A leucine on a strand of the target, the gammaproteobacterial tRNA threonylcarbamoyladenosine biosynthesis protein TsaB, meets two loops of a nanobody at once. The binder's CDR2 rests against it, and CDR3 hydrogen bonds to its backbone, while nearby target helices form the other side of the site.

Target sequence: MSEPKLLAIDSATEYCSVAYSDGEQLVFRGQEAPRQHADLLLPFVQQVLAEAGSSLAELDAIIVGRGPGSFTGVRIAAGIAQGLAFSQRIPLVGVSSLQAMAQQAWRLGQVSQVLAAIDARMGEVYAGTYQVENGLMVAQHAEVVCAPNTIVTALDMAGNMAGNTAANVAAKKEQRSEWYGVGTGFVTYAAELAEALANVGATVVATHAEATVHFPHAIDMLALGRDAFLRGQAVPASEFELHYVRNEVTWQKLPGRG

Starting nanobody: EVQLLESGGGEVQPGGSLRLSCAASGFTFRDYVMSWYRQAPGKQREWVSTIIPGGITYYAESVKGRFTISRDNAKNTLYLQMSSLRAEDTAVYYCATSLGTVIKFSDESFYDYWGQGTLVTVKP

Structure prediction before any mutation:
Amino acid sequence: MSEPKLLAIDSATEYCSVAYSDGEQLVFRGQEAPRQHADLLLPFVQQVLAEAGSSLAELDAIIVGRGPGSFTGVRIAAGIAQGLAFSQRIPLVGVSSLQAMAQQAWRLGQVSQVLAAIDARMGEVYAGTYQVENGLMVAQHAEVVCAPNTIVTALDMAGNMAGNTAANVAAKKEQRSEWYGVGTGFVTYAAELAEALANVGATVVATHAEATVHFPHAIDMLALGRDAFLRGQAVPASEFELHYVRNEVTWQKLPGRG
Amino acid sequence: EVQLLESGGGEVQPGGSLRLSCAASGFTFRDYVMSWYRQAPGKQREWVSTIIPGGITYYAESVKGRFTISRDNAKNTLYLQMSSLRAEDTAVYYCATSLGTVIKFSDESFYDYWGQGTLVTVKP
Repeated sequence: MSEPKLLAIDSATEYCSVAYSDGEQLVFRGQEAPRQHADLLLPFVQQVLAEAGSSLAELDAIIVGRGPGSFTGVRIAAGIAQGLAFSQRIPLVGVSSLQAMAQQAWRLGQVSQVLAAIDARMGEVYAGTYQVENGLMVAQHAEVVCAPNTIVTALDMAGNMAGNTAANVAAKKEQRSEWYGVGTGFVTYAAELAEALANVGATVVATHAEATVHFPHAIDMLALGRDAFLRGQAVPASEFELHYVRNEVTWQKLPGRG
Repeated sequence: EVQLLESGGGEVQPGGSLRLSCAASGFTFRDYVMSWYRQAPGKQREWVSTIIPGGITYYAESVKGRFTISRDNAKNTLYLQMSSLRAEDTAVYYCATSLGTVIKFSDESFYDYWGQGTLVTVKP
């Protein structure tokens, strides 16, 4: 098969990014820009496509950061992706913010086991565990939202609900193992997360000097989304669903950051 | 200052294998596209392989299936594993990078920084 023409976009966190690849080039833009997602994402898309000499009509899919993260930021990315896809019937592939950060850690440090945690505000984190398989991070269970001091219980419950998946095997093995920690949850709640894990004989190692991962990047979403696209997992734009781990009805009172 | 230094070149029999390394410094290695190019005597420099920051790899048709590009971002090192070497693989091999946000893999004008090169000779 020829290499697919793919555009990845993300604004679920404080880092806004777009990446394009077609097998002959890589073109990308990215900027840490809190509360500026609406002003940056579409211009980045336009710049990236223009620099690539490509157009919407030529895309095989748009890869979209589907969260978890900032409700406003996730909605902006989804809305832009759906709007871009509408006129050309371009299918969408959603990629988890947590999985993309884990993928970034594999890219940067070749770590095989990741605990990803995003500061979800209100004393909680969005979290998940990931294990690399053939160069791509695989979720070990459904994503959770929990207080940092209850992380073990939340991860165990999610692993049990996953049944005989790799998540149950990984969780059992991790009682004596190390995870690499990624995401803003480990900035805000480093001590609480480490203590909770130590209470069950697990540890979190985060090497932040040269390979700090706080935010997902469209380049890593491109890798994960390309695999999902090749597996036939793209959906029509009208069927694309956002991921809301925490069902917060009132978050819309303030844009993105509270 | 960006610096790239290749090593691992040498003489090899046809059908043999070599592993080239490129040590990088002076930039955030993990964030950028890395490529291998080669130049045979009297020929123009030609693209061999590229690995992008997301880990996707691309190869020139002449080396596909025989060469493998990889990177170790903890060691700031790019690799090229070469196998089934042929006489036409004899060349000086260069690693290259661009710190820009637009990189066309097989167009050397998009690469700002180059190593000194390492010579690979496949005996006739």

Every structure and outcome here comes from computation, and none from an experiment. Each step mutates the best design so far, called the reference, and residues are numbered sequentially rather than by an antibody scheme.

The first step puts proline in place of Phe105, a CDR3 residue that lies against target Gly23, Glu24, Gln25 and Leu26 and shares a backbone hydrogen bond with Glu24. The mutation is predicted to leave the binder holding the target far less tightly. No reliable pose emerges. Proline lacks both an aromatic ring and a backbone NH, so packing and hydrogen bonding may both suffer.

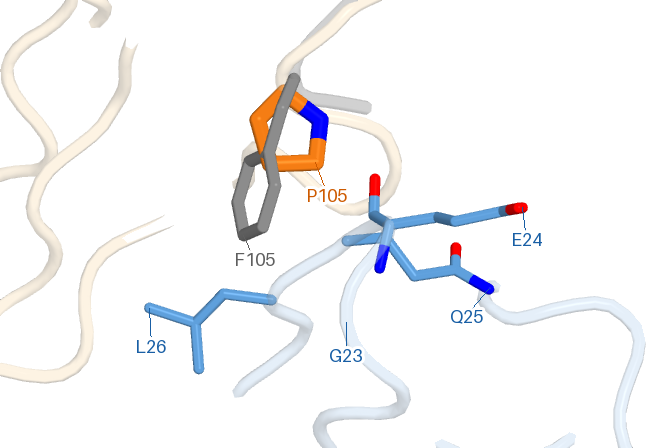
Proline (orange) in place of Phe105 (gray), overlaid on the reference pose, with target Gly23, Glu24, Gln25 and Leu26 in blue. Only one of the repeated predictions is pictured each time, with dashes for its possible hydrogen bonds; the text goes by what most predictions agree on, which may be fewer bonds.

Next comes isoleucine in place of Asp31, a CDR1 residue that only grazes target Arg107. The computed result is essentially unaltered binding. Isoleucine reaches target Leu108, but this nonpolar contact apparently offers no net advantage, and aspartate stays.

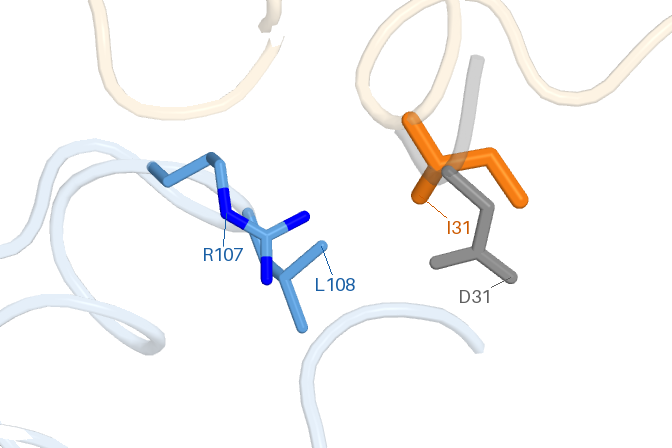
Isoleucine in place of Asp31, with target Arg107 and Leu108.

In CDR3, glutamine goes in place of Gly100, which brushes target Phe28. Relative to the reference, this is expected to be neutral for binding, and it is not kept. Glutamine touches Phe28 just as lightly, suggesting room for a side chain but little for it to grip.

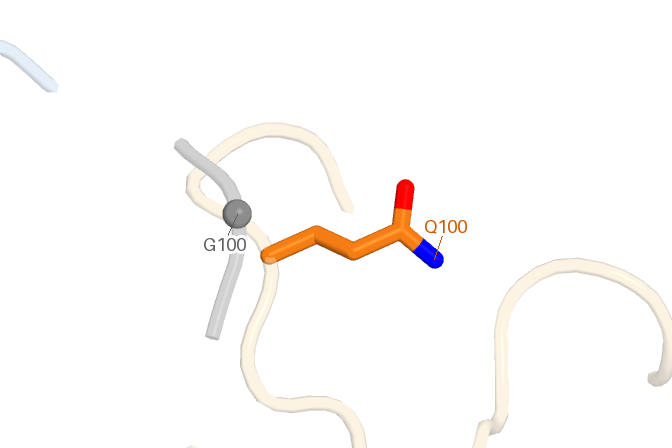
Glutamine in place of Gly100, with no target residue near enough to draw.

The following step tries leucine in place of Ile103, whose backbone pairs with that of target Leu26. The binding prediction is a large loss, and the variant cannot be placed with confidence. Isoleucine branches at its beta carbon, which favors an extended strand. Leucine branches farther out and may support that shape less well.

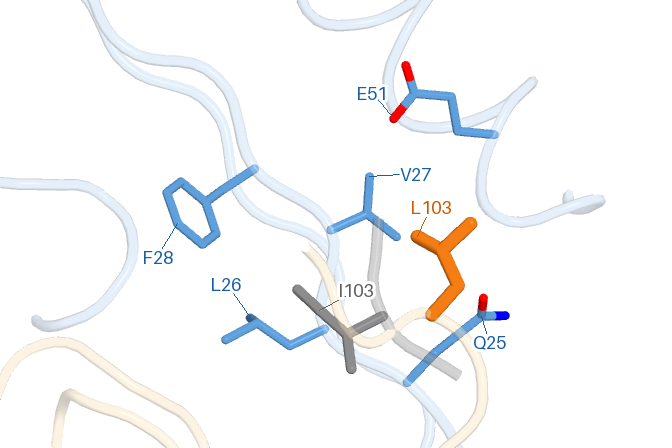
Leucine in place of Ile103, with target Gln25, Leu26, Val27, Phe28 and Glu51.

Two mutations then arrive together: alanine in place of Val33, a CDR1 residue in faint contact with target Leu26, and methionine in place of Phe105, which covers target Gly23 through Leu26. Modelling estimates that the pair greatly diminishes binding. There is no dependable pose to inspect. Flexible methionine may be a poor substitute for a flat ring, although the alanine could also be responsible.

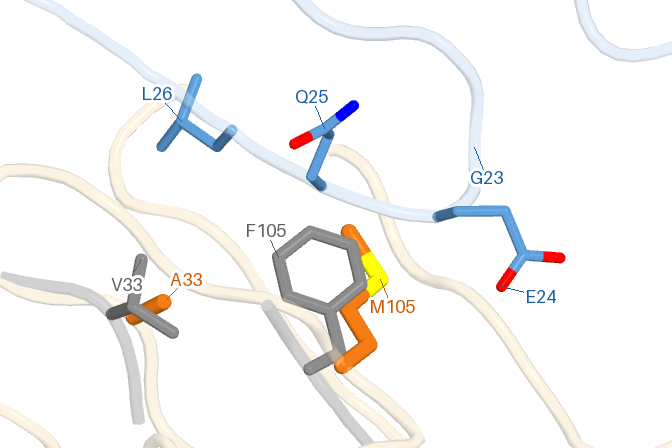
Methionine in place of Phe105 and alanine in place of Val33, with target Gly23, Glu24, Gln25 and Leu26.

Lysine in place of Phe105 changes only the residue lying over target Gly23 through Leu26. By prediction, this mutant should bind far less avidly than the reference. Its placement is uncertain, but a charged, flexible chain plausibly cannot reproduce the ring's broad contact, even with the target's acidic Glu24 nearby.

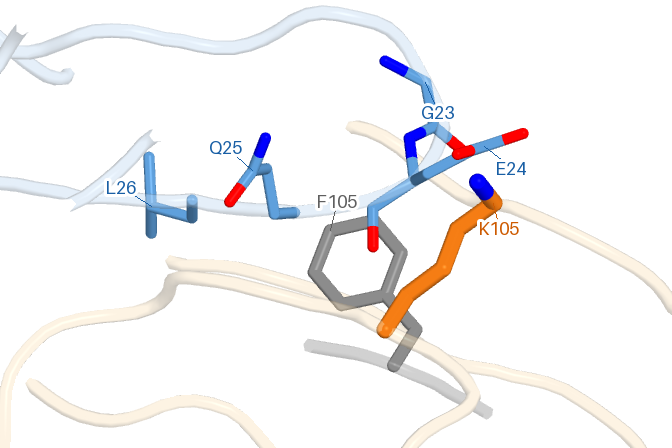
Lysine in place of Phe105, overlaid on the reference pose, with target Gly23, Glu24, Gln25 and Leu26.

Back in CDR1, phenylalanine goes in place of Asp31, at the fringe of target Arg107. The modelled binder now holds the target less tightly, so the reference stands. Phenylalanine settles against target Leu108, as isoleucine does, and that contact alone does not explain their different outcomes. The larger ring may be harder to accommodate.

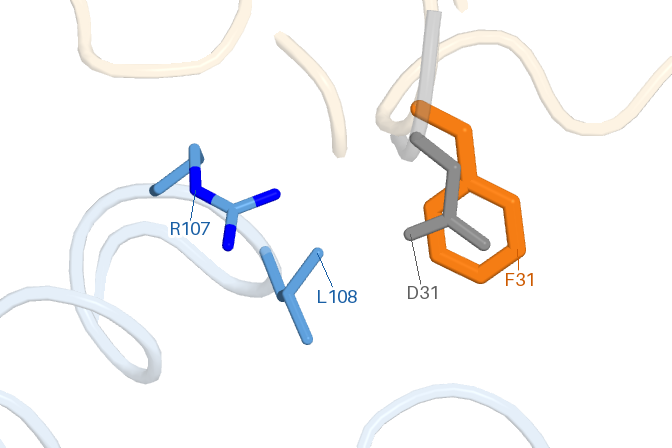
Phenylalanine in place of Asp31, with target Arg107 and Leu108.

Another step combines glutamine in place of Gly55, a CDR2 residue with no lasting target contact, and methionine in place of Gly100, which skims target Phe28. The computed result is severely impaired binding, without a trustworthy pose. Glycine permits turns that other residues resist, so either loop may be distorted. Position 100 tolerates glutamine, which casts some suspicion on position 55, but neither mutation is tested alone.

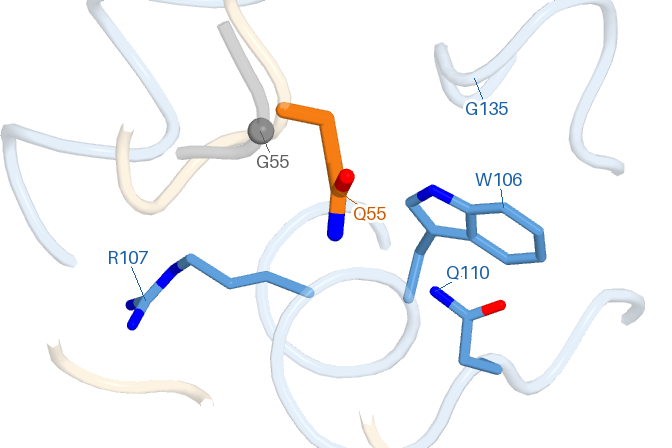
Glutamine in place of Gly55, with target Trp106, Arg107, Gln110 and Gly135.

Within CDR3, glutamine in place of Leu99 accompanies valine in place of Ile103. Leu99 has no consistent target partner, while Ile103 bonds to the backbone of target Leu26. The pair is predicted to be beneficial for binding, and both mutations enter the reference. Val103 keeps the backbone bond, and Gln99 likewise finds no steady partner, so the contacts neither explain the gain nor assign it. Still, valine is beta-branched, which fits the strand preference inferred from leucine.

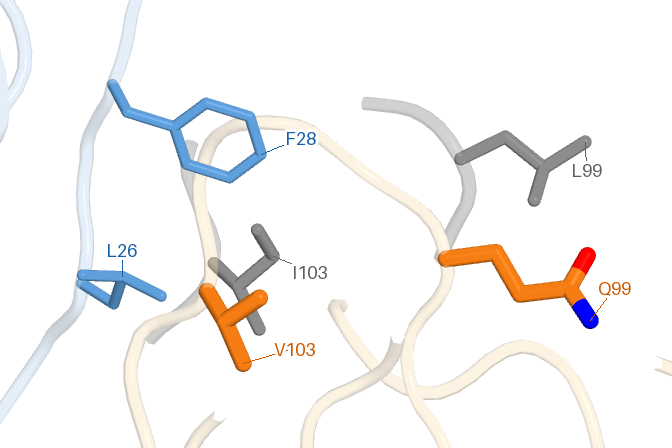
Valine in place of Ile103 and glutamine in place of Leu99, with target Leu26 and Phe28.

On this new reference, threonine goes in place of Ile52, the CDR2 residue resting on target Leu26. The binding prediction is a gain, and the mutation is carried forward. Thr52 still rests on Leu26, so the cause is not evident from the contacts. A smaller, more polar side chain may preserve the useful packing while fitting its surroundings more easily.

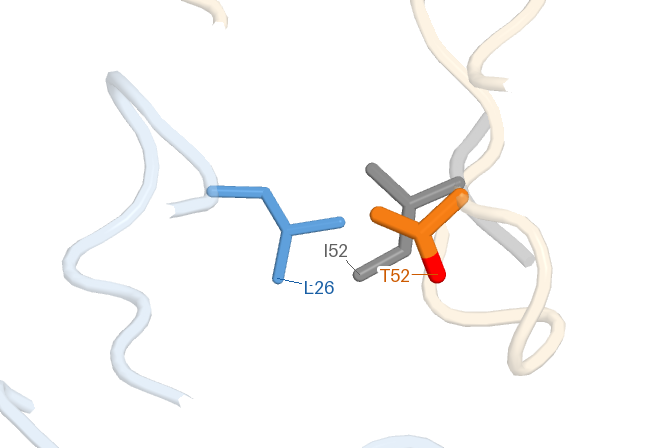
Threonine in place of Ile52, with target Leu26.

The next mutation is asparagine in place of Asp31, which now lightly touches both Arg107 and Leu108 of the target. Modelling estimates no real change in binding, and aspartate is retained. Asparagine makes the same glancing contacts, suggesting that the negative charge contributes little in this reference.

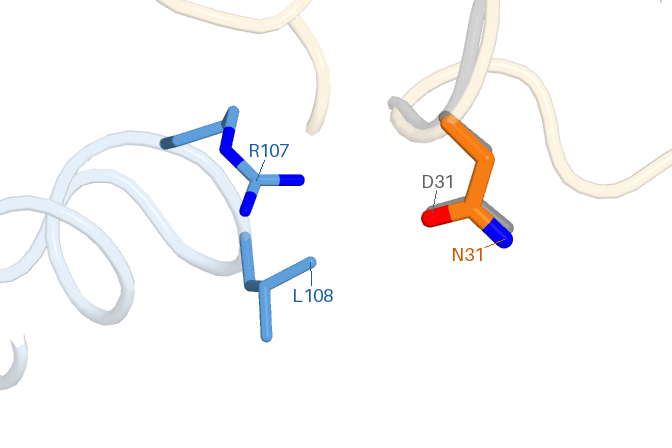
Asparagine in place of Asp31, with target Arg107 and Leu108.

Arginine in place of Phe105 revisits the CDR3 contact with target Gly23 through Leu26. This mutant is expected to bind much less avidly than the reference, and no convincing pose is found. Arginine has a flat end group, but it is charged and sits on a long tether. As with the other replacements here, the missing phenyl ring is a likely cause.

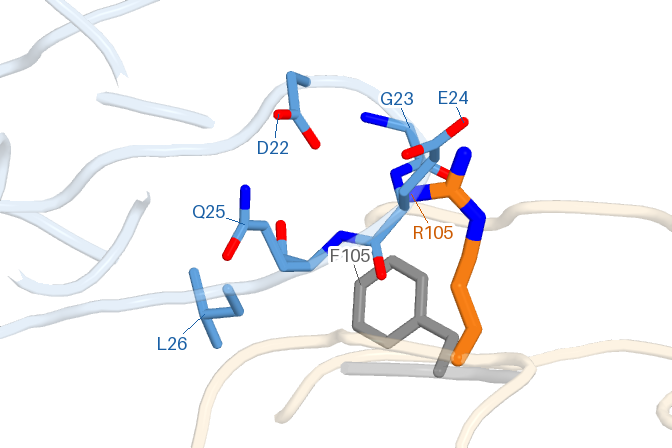
Arginine in place of Phe105, overlaid on the reference pose, with target Asp22, Gly23, Glu24, Gln25 and Leu26.

In CDR2, tryptophan goes in place of Pro53, which in this reference only grazes target Leu26, Arg107 and Ile219. The mutation is predicted to leave the binder far less tightly attached. Tryptophan presses against Leu26 and Ile219, but binder Thr101 loses its packing against target Phe28. The bulky ring probably makes its own contacts at the expense of CDR3's fit.

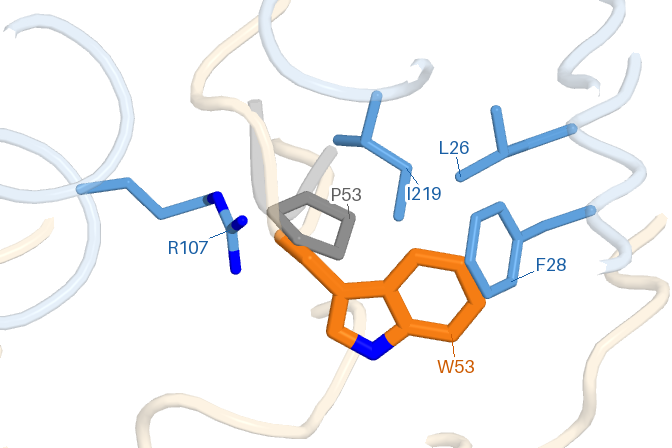
Tryptophan in place of Pro53, with target Leu26, Phe28, Arg107 and Ile219.

Tyrosine in place of Arg30 alters a CDR1 residue that leans on target Leu108 and Glu210 and hydrogen bonds to the Glu210 backbone. The computed result is improved binding, and this variant becomes the reference. Tyr30 gives up Glu210 and lies against target Arg107 and Leu108, while binder Asp31 gains a salt bridge to Arg107. The ring may suit the nonpolar parts of those side chains, and removing a positive charge may help Arg107 approach the aspartate.

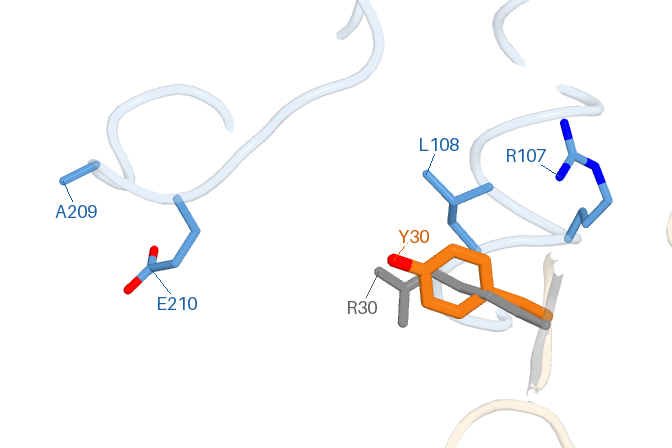
Tyrosine in place of Arg30, with target Arg107, Leu108, Ala209 and Glu210.

Phenylalanine then goes in place of Gly54, a CDR2 residue just within reach of target Arg107, Ile219 and Ala223. Relative to the reference, this is expected to be strongly detrimental to binding. The ring contacts target Leu26, Ile219 and Ala223, but binder Thr52 loses Leu26, and binder Ile56 loses target Leu222 and Ala223. As at position 53, added bulk seems to displace existing contacts.

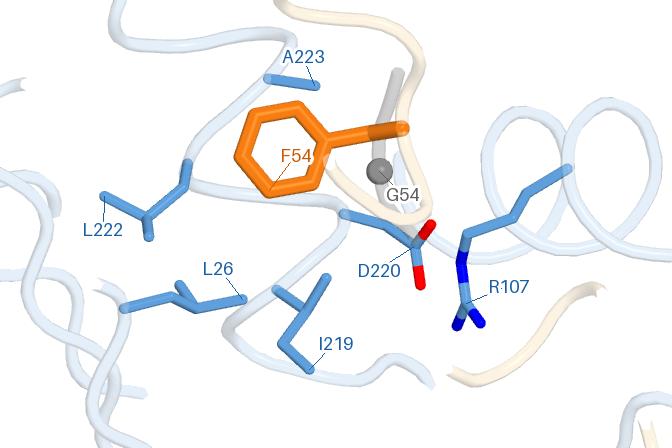
Phenylalanine in place of Gly54, with target Leu26, Arg107, Ile219, Asp220, Leu222 and Ala223.

The best design overall carries Tyr30, Thr52, Gln99 and Val103. It has a confidently modelled interface and is predicted to bind far better than the starting nanobody.

Final sequence: EVQLLESGGGEVQPGGSLRLSCAASGFTFYDYVMSWYRQAPGKQREWVSTITPGGITYYAESVKGRFTISRDNAKNTLYLQMSSLRAEDTAVYYCATSQGTVVKFSDESFYDYWGQGTLVTVKP

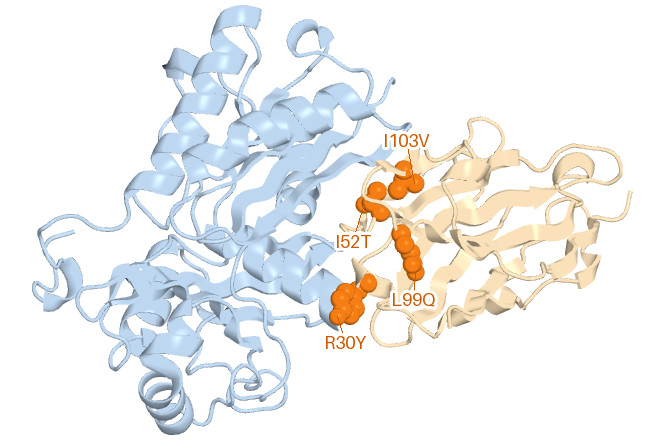
The final complex, with the target pale blue, the binder pale orange and the side chains that differ from the start as orange spheres.

For this target, the predictions favor a CDR3 that runs alongside the target strand, with binder Thr101, Val103 and Phe105 making backbone hydrogen bonds to target Phe28, Leu26 and Glu24, respectively. Position 103 appears to need a beta-branched residue, and position 105 does best with its phenyl ring. In CDR2, threonine at 52 suits target Leu26. Binder Ile56 rests on target Leu222, Ala223 and Arg226, and binder Tyr58 hydrogen bonds to target Ser21, although alternatives to these two are untested. In CDR1, the favored pairing is tyrosine at 30 and aspartate at 31, facing the target helix that carries Arg107 and Leu108.

The predictions argue against proline or a positive charge at binder position 105, leucine at 103, and large aromatic residues at 31, 53 or 54, where new contacts come with a poorer overall result.